A methionine on one helix of the UPF0102 protein VF_2212 lies beside a leucine and a phenylalanine, forming a greasy patch ringed by charged side chains. This patch is the target site for a nanobody. The structures and binding outcomes described here all come from computational prediction, and none has been measured.

Target sequence: MEKKQNKRAKGEFYELMAQRYLEQHQLTFIARNFQSKTGELDLIMRDQDSFVFVEVKYRNTSNFGSAQEMVTWQKQRKLQRTALFWLMKNKLSVEHTSFRFDVVAIHAQGKEINWIKNAIVEG

Starting nanobody: EVQLVESGGGLVQPGRSLTLSCAASGSTVGNDDFGWYRQAPGKQRELVAAILGDDTHQADSVKGRFTISRDNAKNSIYLQMNSLRPEDTALYYCARIGAGRLKLKYWGQGTQVTVSS

Here is the predicted structure of the unmutated complex.
Amino acid sequence: MEKKQNKRAKGEFYELMAQRYLEQHQLTFIARNFQSKTGELDLIMRDQDSFVFVEVKYRNTSNFGSAQEMVTWQKQRKLQRTALFWLMKNKLSVEHTSFRFDVVAIHAQGKEINWIKNAIVEG
Amino acid sequence: EVQLVESGGGLVQPGRSLTLSCAASGSTVGNDDFGWYRQAPGKQRELVAAILGDDTHQADSVKGRFTISRDNAKNSIYLQMNSLRPEDTALYYCARIGAGRLKLKYWGQGTQVTVSS
Repeated sequence: MEKKQNKRAKGEFYELMAQRYLEQHQLTFIARNFQSKTGELDLIMRDQDSFVFVEVKYRNTSNFGSAQEMVTWQKQRKLQRTALFWLMKNKLSVEHTSFRFDVVAIHAQGKEINWIKNAIVEG
Repeated sequence: EVQLVESGGGLVQPGRSLTLSCAASGSTVGNDDFGWYRQAPGKQRELVAAILGDDTHQADSVKGRFTISRDNAKNSIYLQMNSLRPEDTALYYCARIGAGRLKLKYWGQGTQVTVSS
């Protein structure tokens, strides 16, 4: 059985891989592994004028529908709440700050990377 | 349509306390996330306290002085403001909070808080 620390180290590896991938696509790194009572944000990036909150997944799927199925409604609500808390702590106006939620799905130990923009939306 | 009604503002001396109330209609406060915002003259509207599920948060400028709370039976959100300072003078708004493209769609009319001698 894998220990909890081994699973965490594996997650950090894929989070760094996602960060590098997004940097190659001209996004700027802000932070990783932000935690609060409401949840955790895997990766926080900047895309020009927008903050991008990124959920990193590693699994065997390759289409847009699968990326939406990877994040439950309960998880989405927690991610949204945690992002709002991050904005507040950083003295950013929730109303006047541009931001979005993306998913980076990593397959076959990094051989395939799918970046789904605006993967978590209300409504 | 959601309607928010703020009340409890007024003129107070520095160091005193006020409790602001936000009564919601058209939705239950227990299902939504809410925040108190303020806007001083010439400044952007800022979030000063938020209640997200069971958790509460405050801006650093009011931490230890302001407390947000929820009363589901009265369908209301409250802001307890203690140790008020002149820089807390602003129009205060209660609003439903969201992330993404459906951010803050619902605003109350606001309640004025003025802190001066």

Residues are numbered sequentially along each chain, not by an antibody scheme. At the start, binder L47 and H57 rest on target M88, binder I97 and A99 meet target L84, and binder D33 and D60 form salt bridges with target R81 and K91, respectively. Each mutant is made from and compared with the reference, the best design so far.

## Position 55

What does D55N, which removes a charge from CDR2, do? Predicted binding stays about the same, and the reference stands. Both side chains lie against target K37 and T38, which suggests that the charge matters little here despite the nearby lysine.

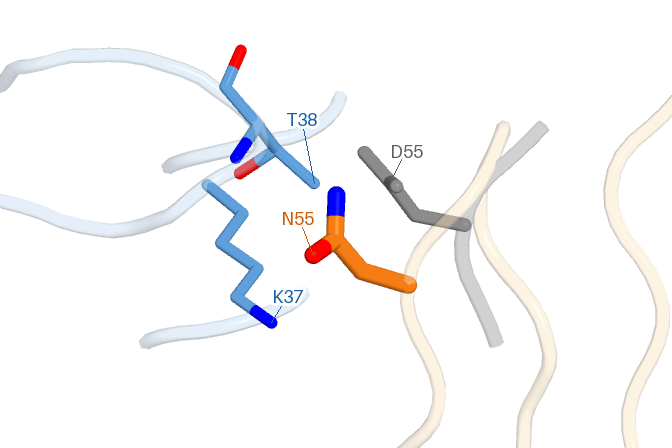
D55N beside target K37 and T38, with the old side chain gray, the new one orange and target residues blue. The close-ups each come from a single predicted structure, whose polar contacts are dashed; the discussion ignores those that don't recur across predictions.

## Position 99

How does the bulkier A99I fare in CDR3? It is predicted to strengthen binding and becomes the reference. Alanine touches target Q80 and L84, while isoleucine keeps Q80 and trades L84 for target F99 and F101. The longer side chain probably buries more nonpolar surface by reaching these rings.

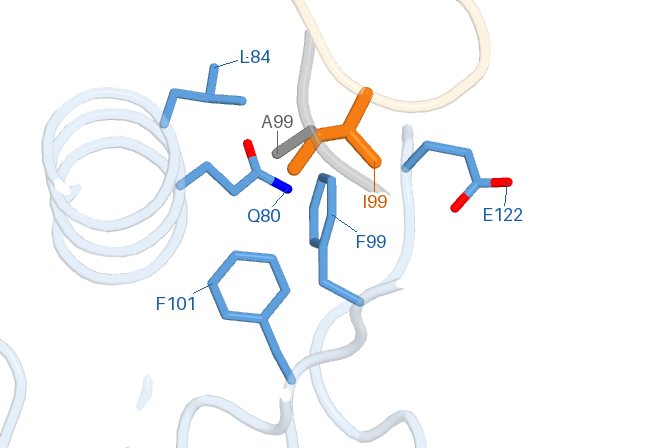
A99I with target Q80, L84, F99, F101 and E122.

## Position 57

What happens when H57K replaces a CDR2 ring with a charged chain? Predicted binding weakens sharply, so the edit is dropped. Histidine lies against target F85 and M88, whereas the mutant cannot be placed reliably. A flexible cation is probably a poor partner for those nonpolar residues.

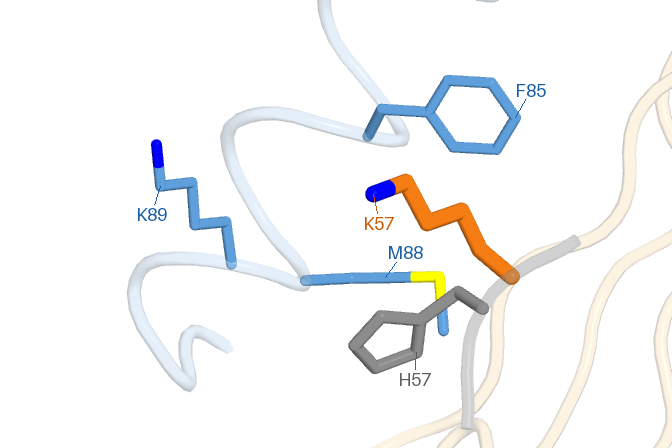
H57K with target F85, M88 and K89.

## Position 33

What comes of putting a ring into CDR1 with D33Y? The edit is predicted to weaken binding greatly and is discarded. Aspartate forms a salt bridge with target R81, but with tyrosine no dependable complex emerges. The space beside the arginine may suit only a small polar group.

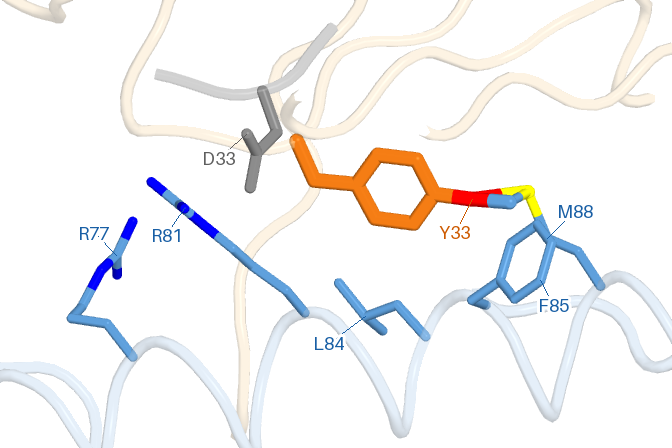
D33Y with target R77, R81, L84, F85 and M88.

## Position 52

How does the site respond to L52N in CDR2? Binding is predicted to be far weaker, and leucine stays. In the reference it nestles against target L84, F85 and M88, while the mutant has no convincing placement. Asparagine is similar in size, so its polarity is the likely problem.

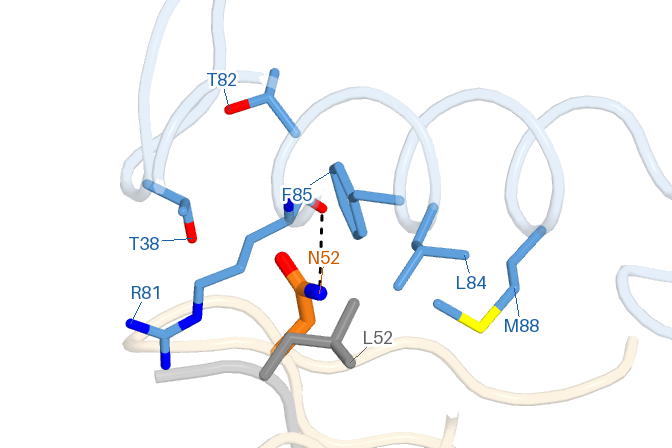
L52N with target T38, R81, L84, F85 and M88.

## Phenylalanine at 57

What if H57F swaps one ring for another? This is predicted to weaken binding, though less than lysine does, and histidine is kept. Phenylalanine still meets target F85 and M88, but the nanobody shifts. Binder L52 and I97 leave target M88, and binder Y37 loses its hydrogen bond to target E95. Histidine's smaller ring may let its neighbors sit better.

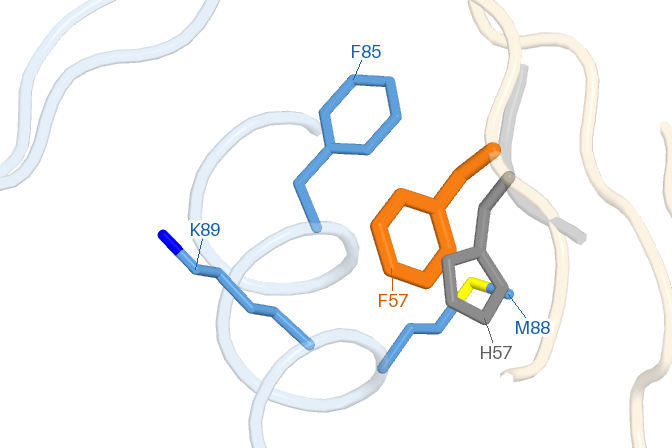
H57F with target F85, M88 and K89.

## Position 103

What does reversing a CDR3 charge with K103E do? It weakens predicted binding and is set aside. Lysine only grazes target V94 and E95, glutamate makes no lasting contact, and the bond from binder Y37 to target E95 disappears. Repulsion between the two glutamates is a plausible cause.

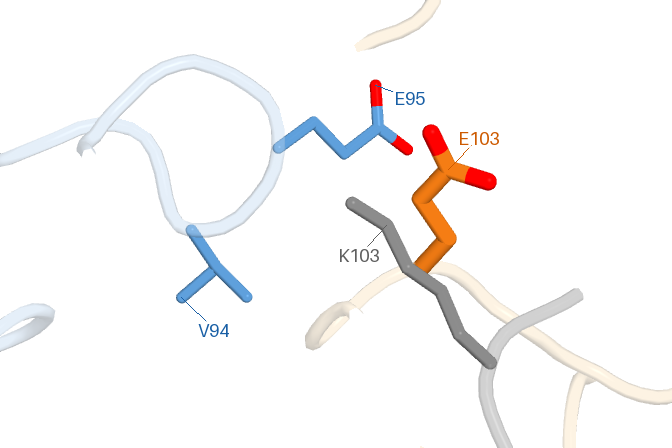
K103E with target V94 and E95.

## Isoleucine at 52

Does moving a branch with L52I matter? Predicted binding is essentially unchanged, so the reference keeps leucine. Isoleucine holds target L84, F85 and M88, adding contact with target R81 and a backbone hydrogen bond to target T38. Elsewhere, gains and losses seem to cancel: binder I97 reaches target L84, for example, while binder H57 leaves target F85.

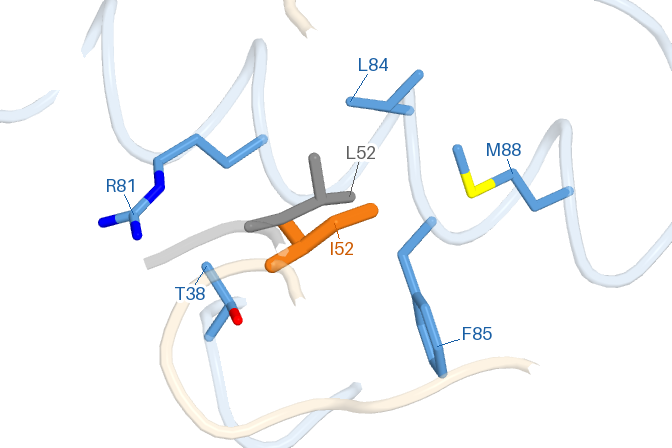
L52I with target T38, R81, L84, F85 and M88.

## Tryptophan at 52

How about a larger hydrophobic side chain, with L52W? A steep fall in binding is predicted, and the edit is dropped. Leucine's fit against target L84, F85 and M88 gives way to an uncertain complex, probably because the double ring needs too much room.

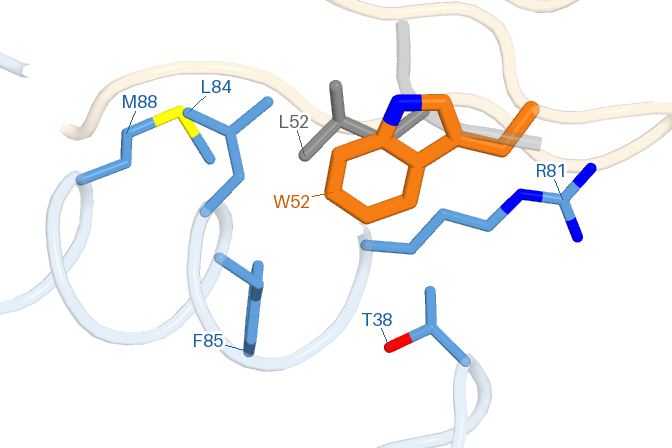
L52W with target T38, R81, L84, F85 and M88.

## Positions 33 and 53

What follows from D33R+G53I? The pair is predicted to weaken binding severely, and neither edit is kept. In the reference, binder D33 pairs with target R81 and binder G53 brushes it, but the mutant finds no reliable position. Arginine could repel R81 and isoleucine could crowd it, though the effects cannot be separated.

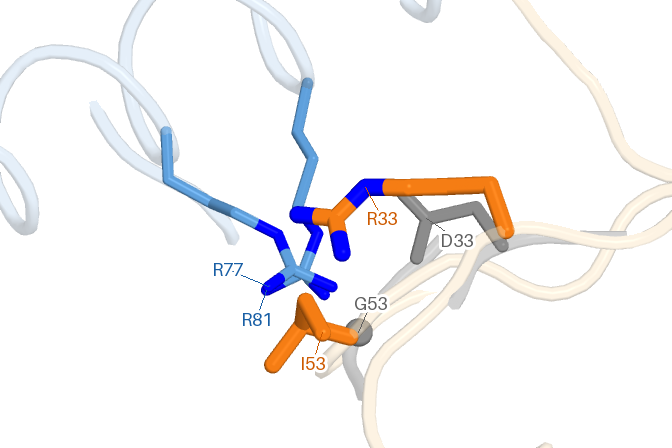
D33R+G53I laid onto the earlier design's pose, with target R77 and R81.

## Position 100

What does G100Y do in CDR3? Predicted binding becomes much weaker, so glycine remains. It only skims target E122, and the mutant cannot be placed with confidence, so contacts do not explain the result. The loop may need glycine's flexibility or small size.

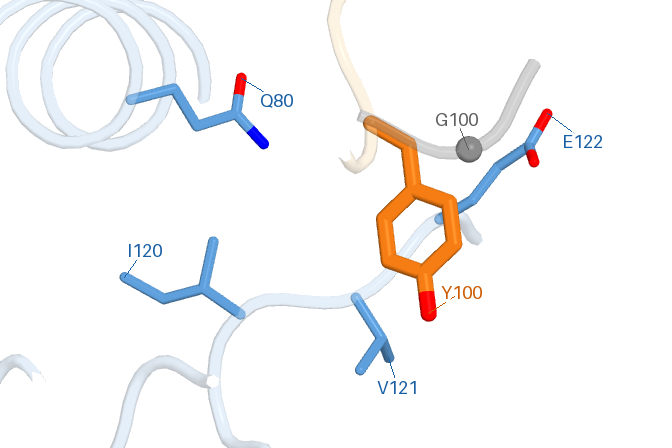
G100Y with target Q80, I120, V121 and E122.

## Positions 31 and 54

How do two glutamates, N31E+D54E, fare? Together they are predicted to strengthen binding, and both enter the reference. Binder residue 31 keeps its backbone hydrogen bond to target R77 and adds one to target R81. Binder residue 54, previously without a stable contact, gains a backbone hydrogen bond to target T38, as does binder L52. Binder L104 meets target E95, although binder Y37 lets go of it. The loops seem to settle more closely, but neither edit can be credited alone.

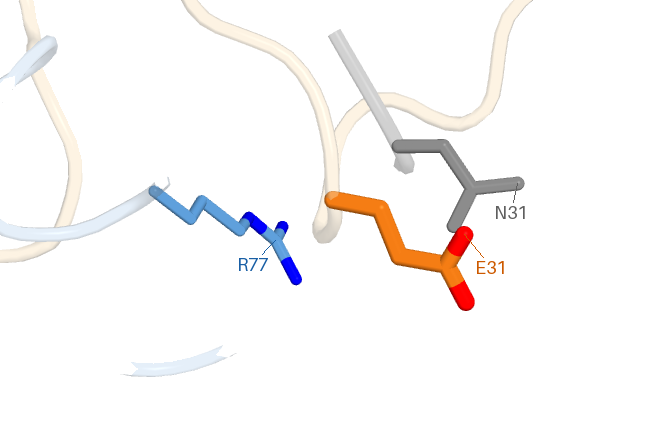
N31E with target R77.

## Asparagine at 33

What happens when D33N takes away the charge facing target R81? Binding is predicted to strengthen, making this mutant the reference. The salt bridge becomes a hydrogen bond, while binder R45 gains a salt bridge to target E95, and binder E54 and I97 reach target K37 and L84, respectively. Small size and hydrogen bonding apparently count for more than charge here, at least with the new glutamates present.

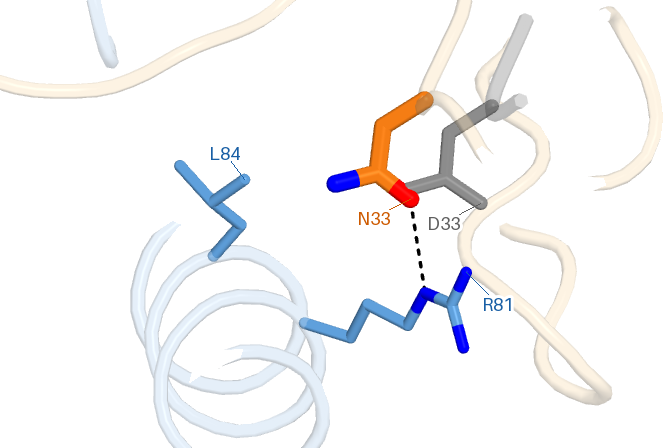
D33N with target R81 and L84.

## Proline at 52

What is the effect of constraining CDR2 with L52P? It is predicted to weaken binding and is not kept. Proline retains target T38, F85 and M88 but loses L84, and binder R101 loses its salt bridge to target E122. New contacts from CDR1 apparently do not compensate.

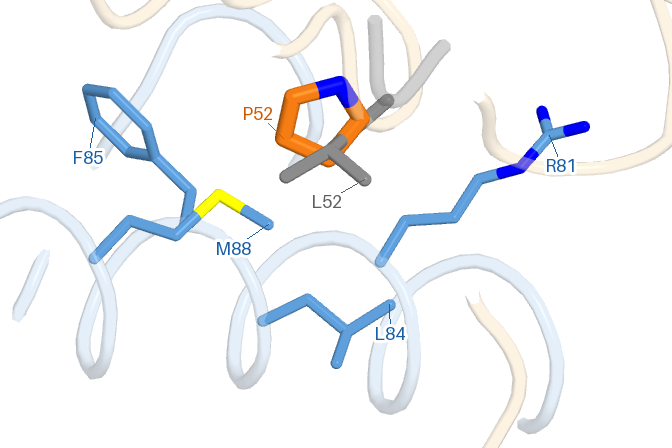
L52P with target R81, L84, F85 and M88.

## Position 56

What if T56V exchanges a CDR2 hydroxyl for a methyl? Predicted binding holds about level, and the reference is unchanged. Either side chain just brushes target F85, which suggests a peripheral position. Binder R101 loses some contact with target E122, at no evident cost.

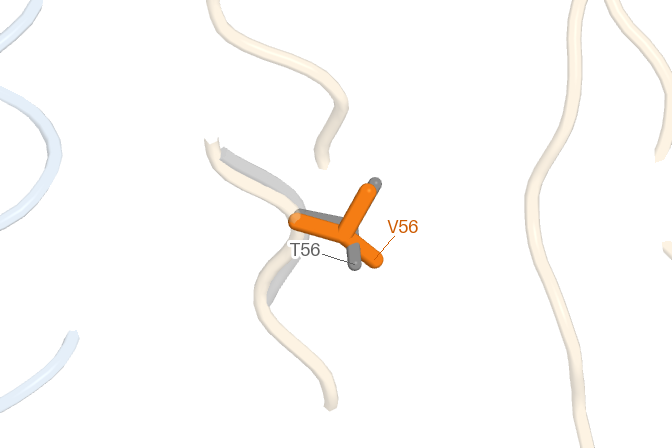
T56V, with no target residue near enough to be drawn.

## Position 50

How does added bulk from A50L play out in CDR2? The prediction is weaker binding, so alanine stays. Both residues touch target M88, but binder L47 now loses that methionine. The salt bridge from binder R45 to target E95 and the backbone bond from binder L52 to target T38 also go. Despite some new contacts elsewhere, leucine probably crowds a space that is already filled.

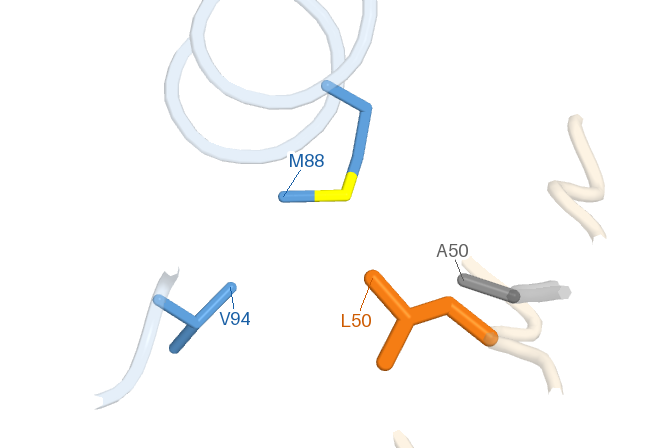
A50L with target M88 and V94.

## Isoleucine at 52 again

What does L52I do now that the reference carries N31E+D54E and D33N? This time it is predicted to weaken binding, and leucine is retained. Isoleucine keeps target T38 and M88 and stays on L84, but trades target F85 for R81. It held F85 in the earlier mutant, so that loss may explain why a once neutral edit now has a cost.

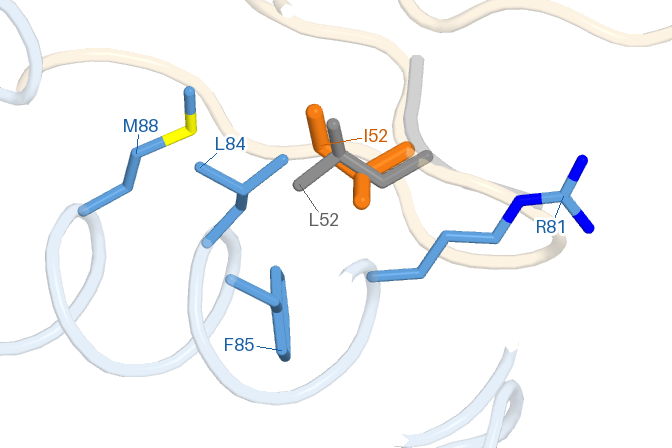
L52I with target R81, L84, F85 and M88.

## What the target favors

The best design carries N31E+D33N+D54E+A99I. It is predicted to bind far better than the start, with a confidently modelled interface.

Final nanobody: EVQLVESGGGLVQPGRSLTLSCAASGSTVGEDNFGWYRQAPGKQRELVAAILGEDTHQADSVKGRFTISRDNAKNSIYLQMNSLRPEDTALYYCARIGIGRLKLKYWGQGTQVTVSS

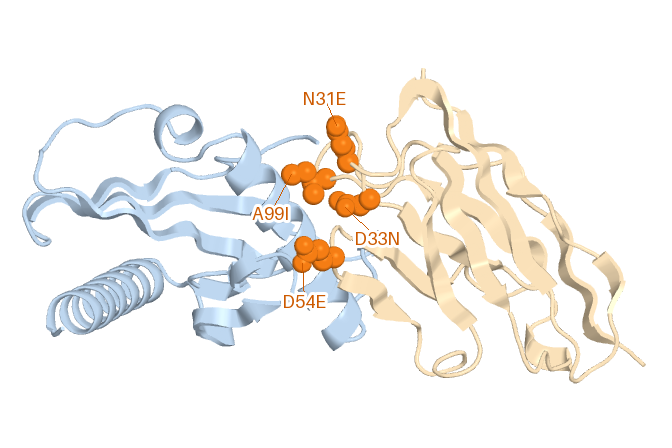
The whole final complex, with the target pale blue, the binder pale orange and side chains that differ from the start as orange spheres.

The predictions favor a closely fitted cover for target L84, F85 and M88: leucine at binder position 52, histidine at 57 and a small alanine at 50, supported by binder L47 and I97. Binder position 99 has room for a larger hydrophobic residue, and isoleucine there reaches target F99, F101, I120 and V121.

Around this core, they favor polar partners. A small hydrogen-bonding side chain at binder position 33, preferably asparagine, suits target R81. Glutamates at binder positions 31 and 54 are favored as a pair, with CDR2 hydrogen bonding to the target loop from S36 to T38. Binder R45, D60 and R101 form salt bridges with target E95, K91 and E122, respectively, and binder K103 lies along target V94.

Binder positions 55 and 56 tolerate the conservative edits tried. The predictions argue against extra bulk at binder positions 33, 50 and 100, a polar, oversized or differently shaped residue at 52, lysine or phenylalanine at 57, and a negative charge at 103.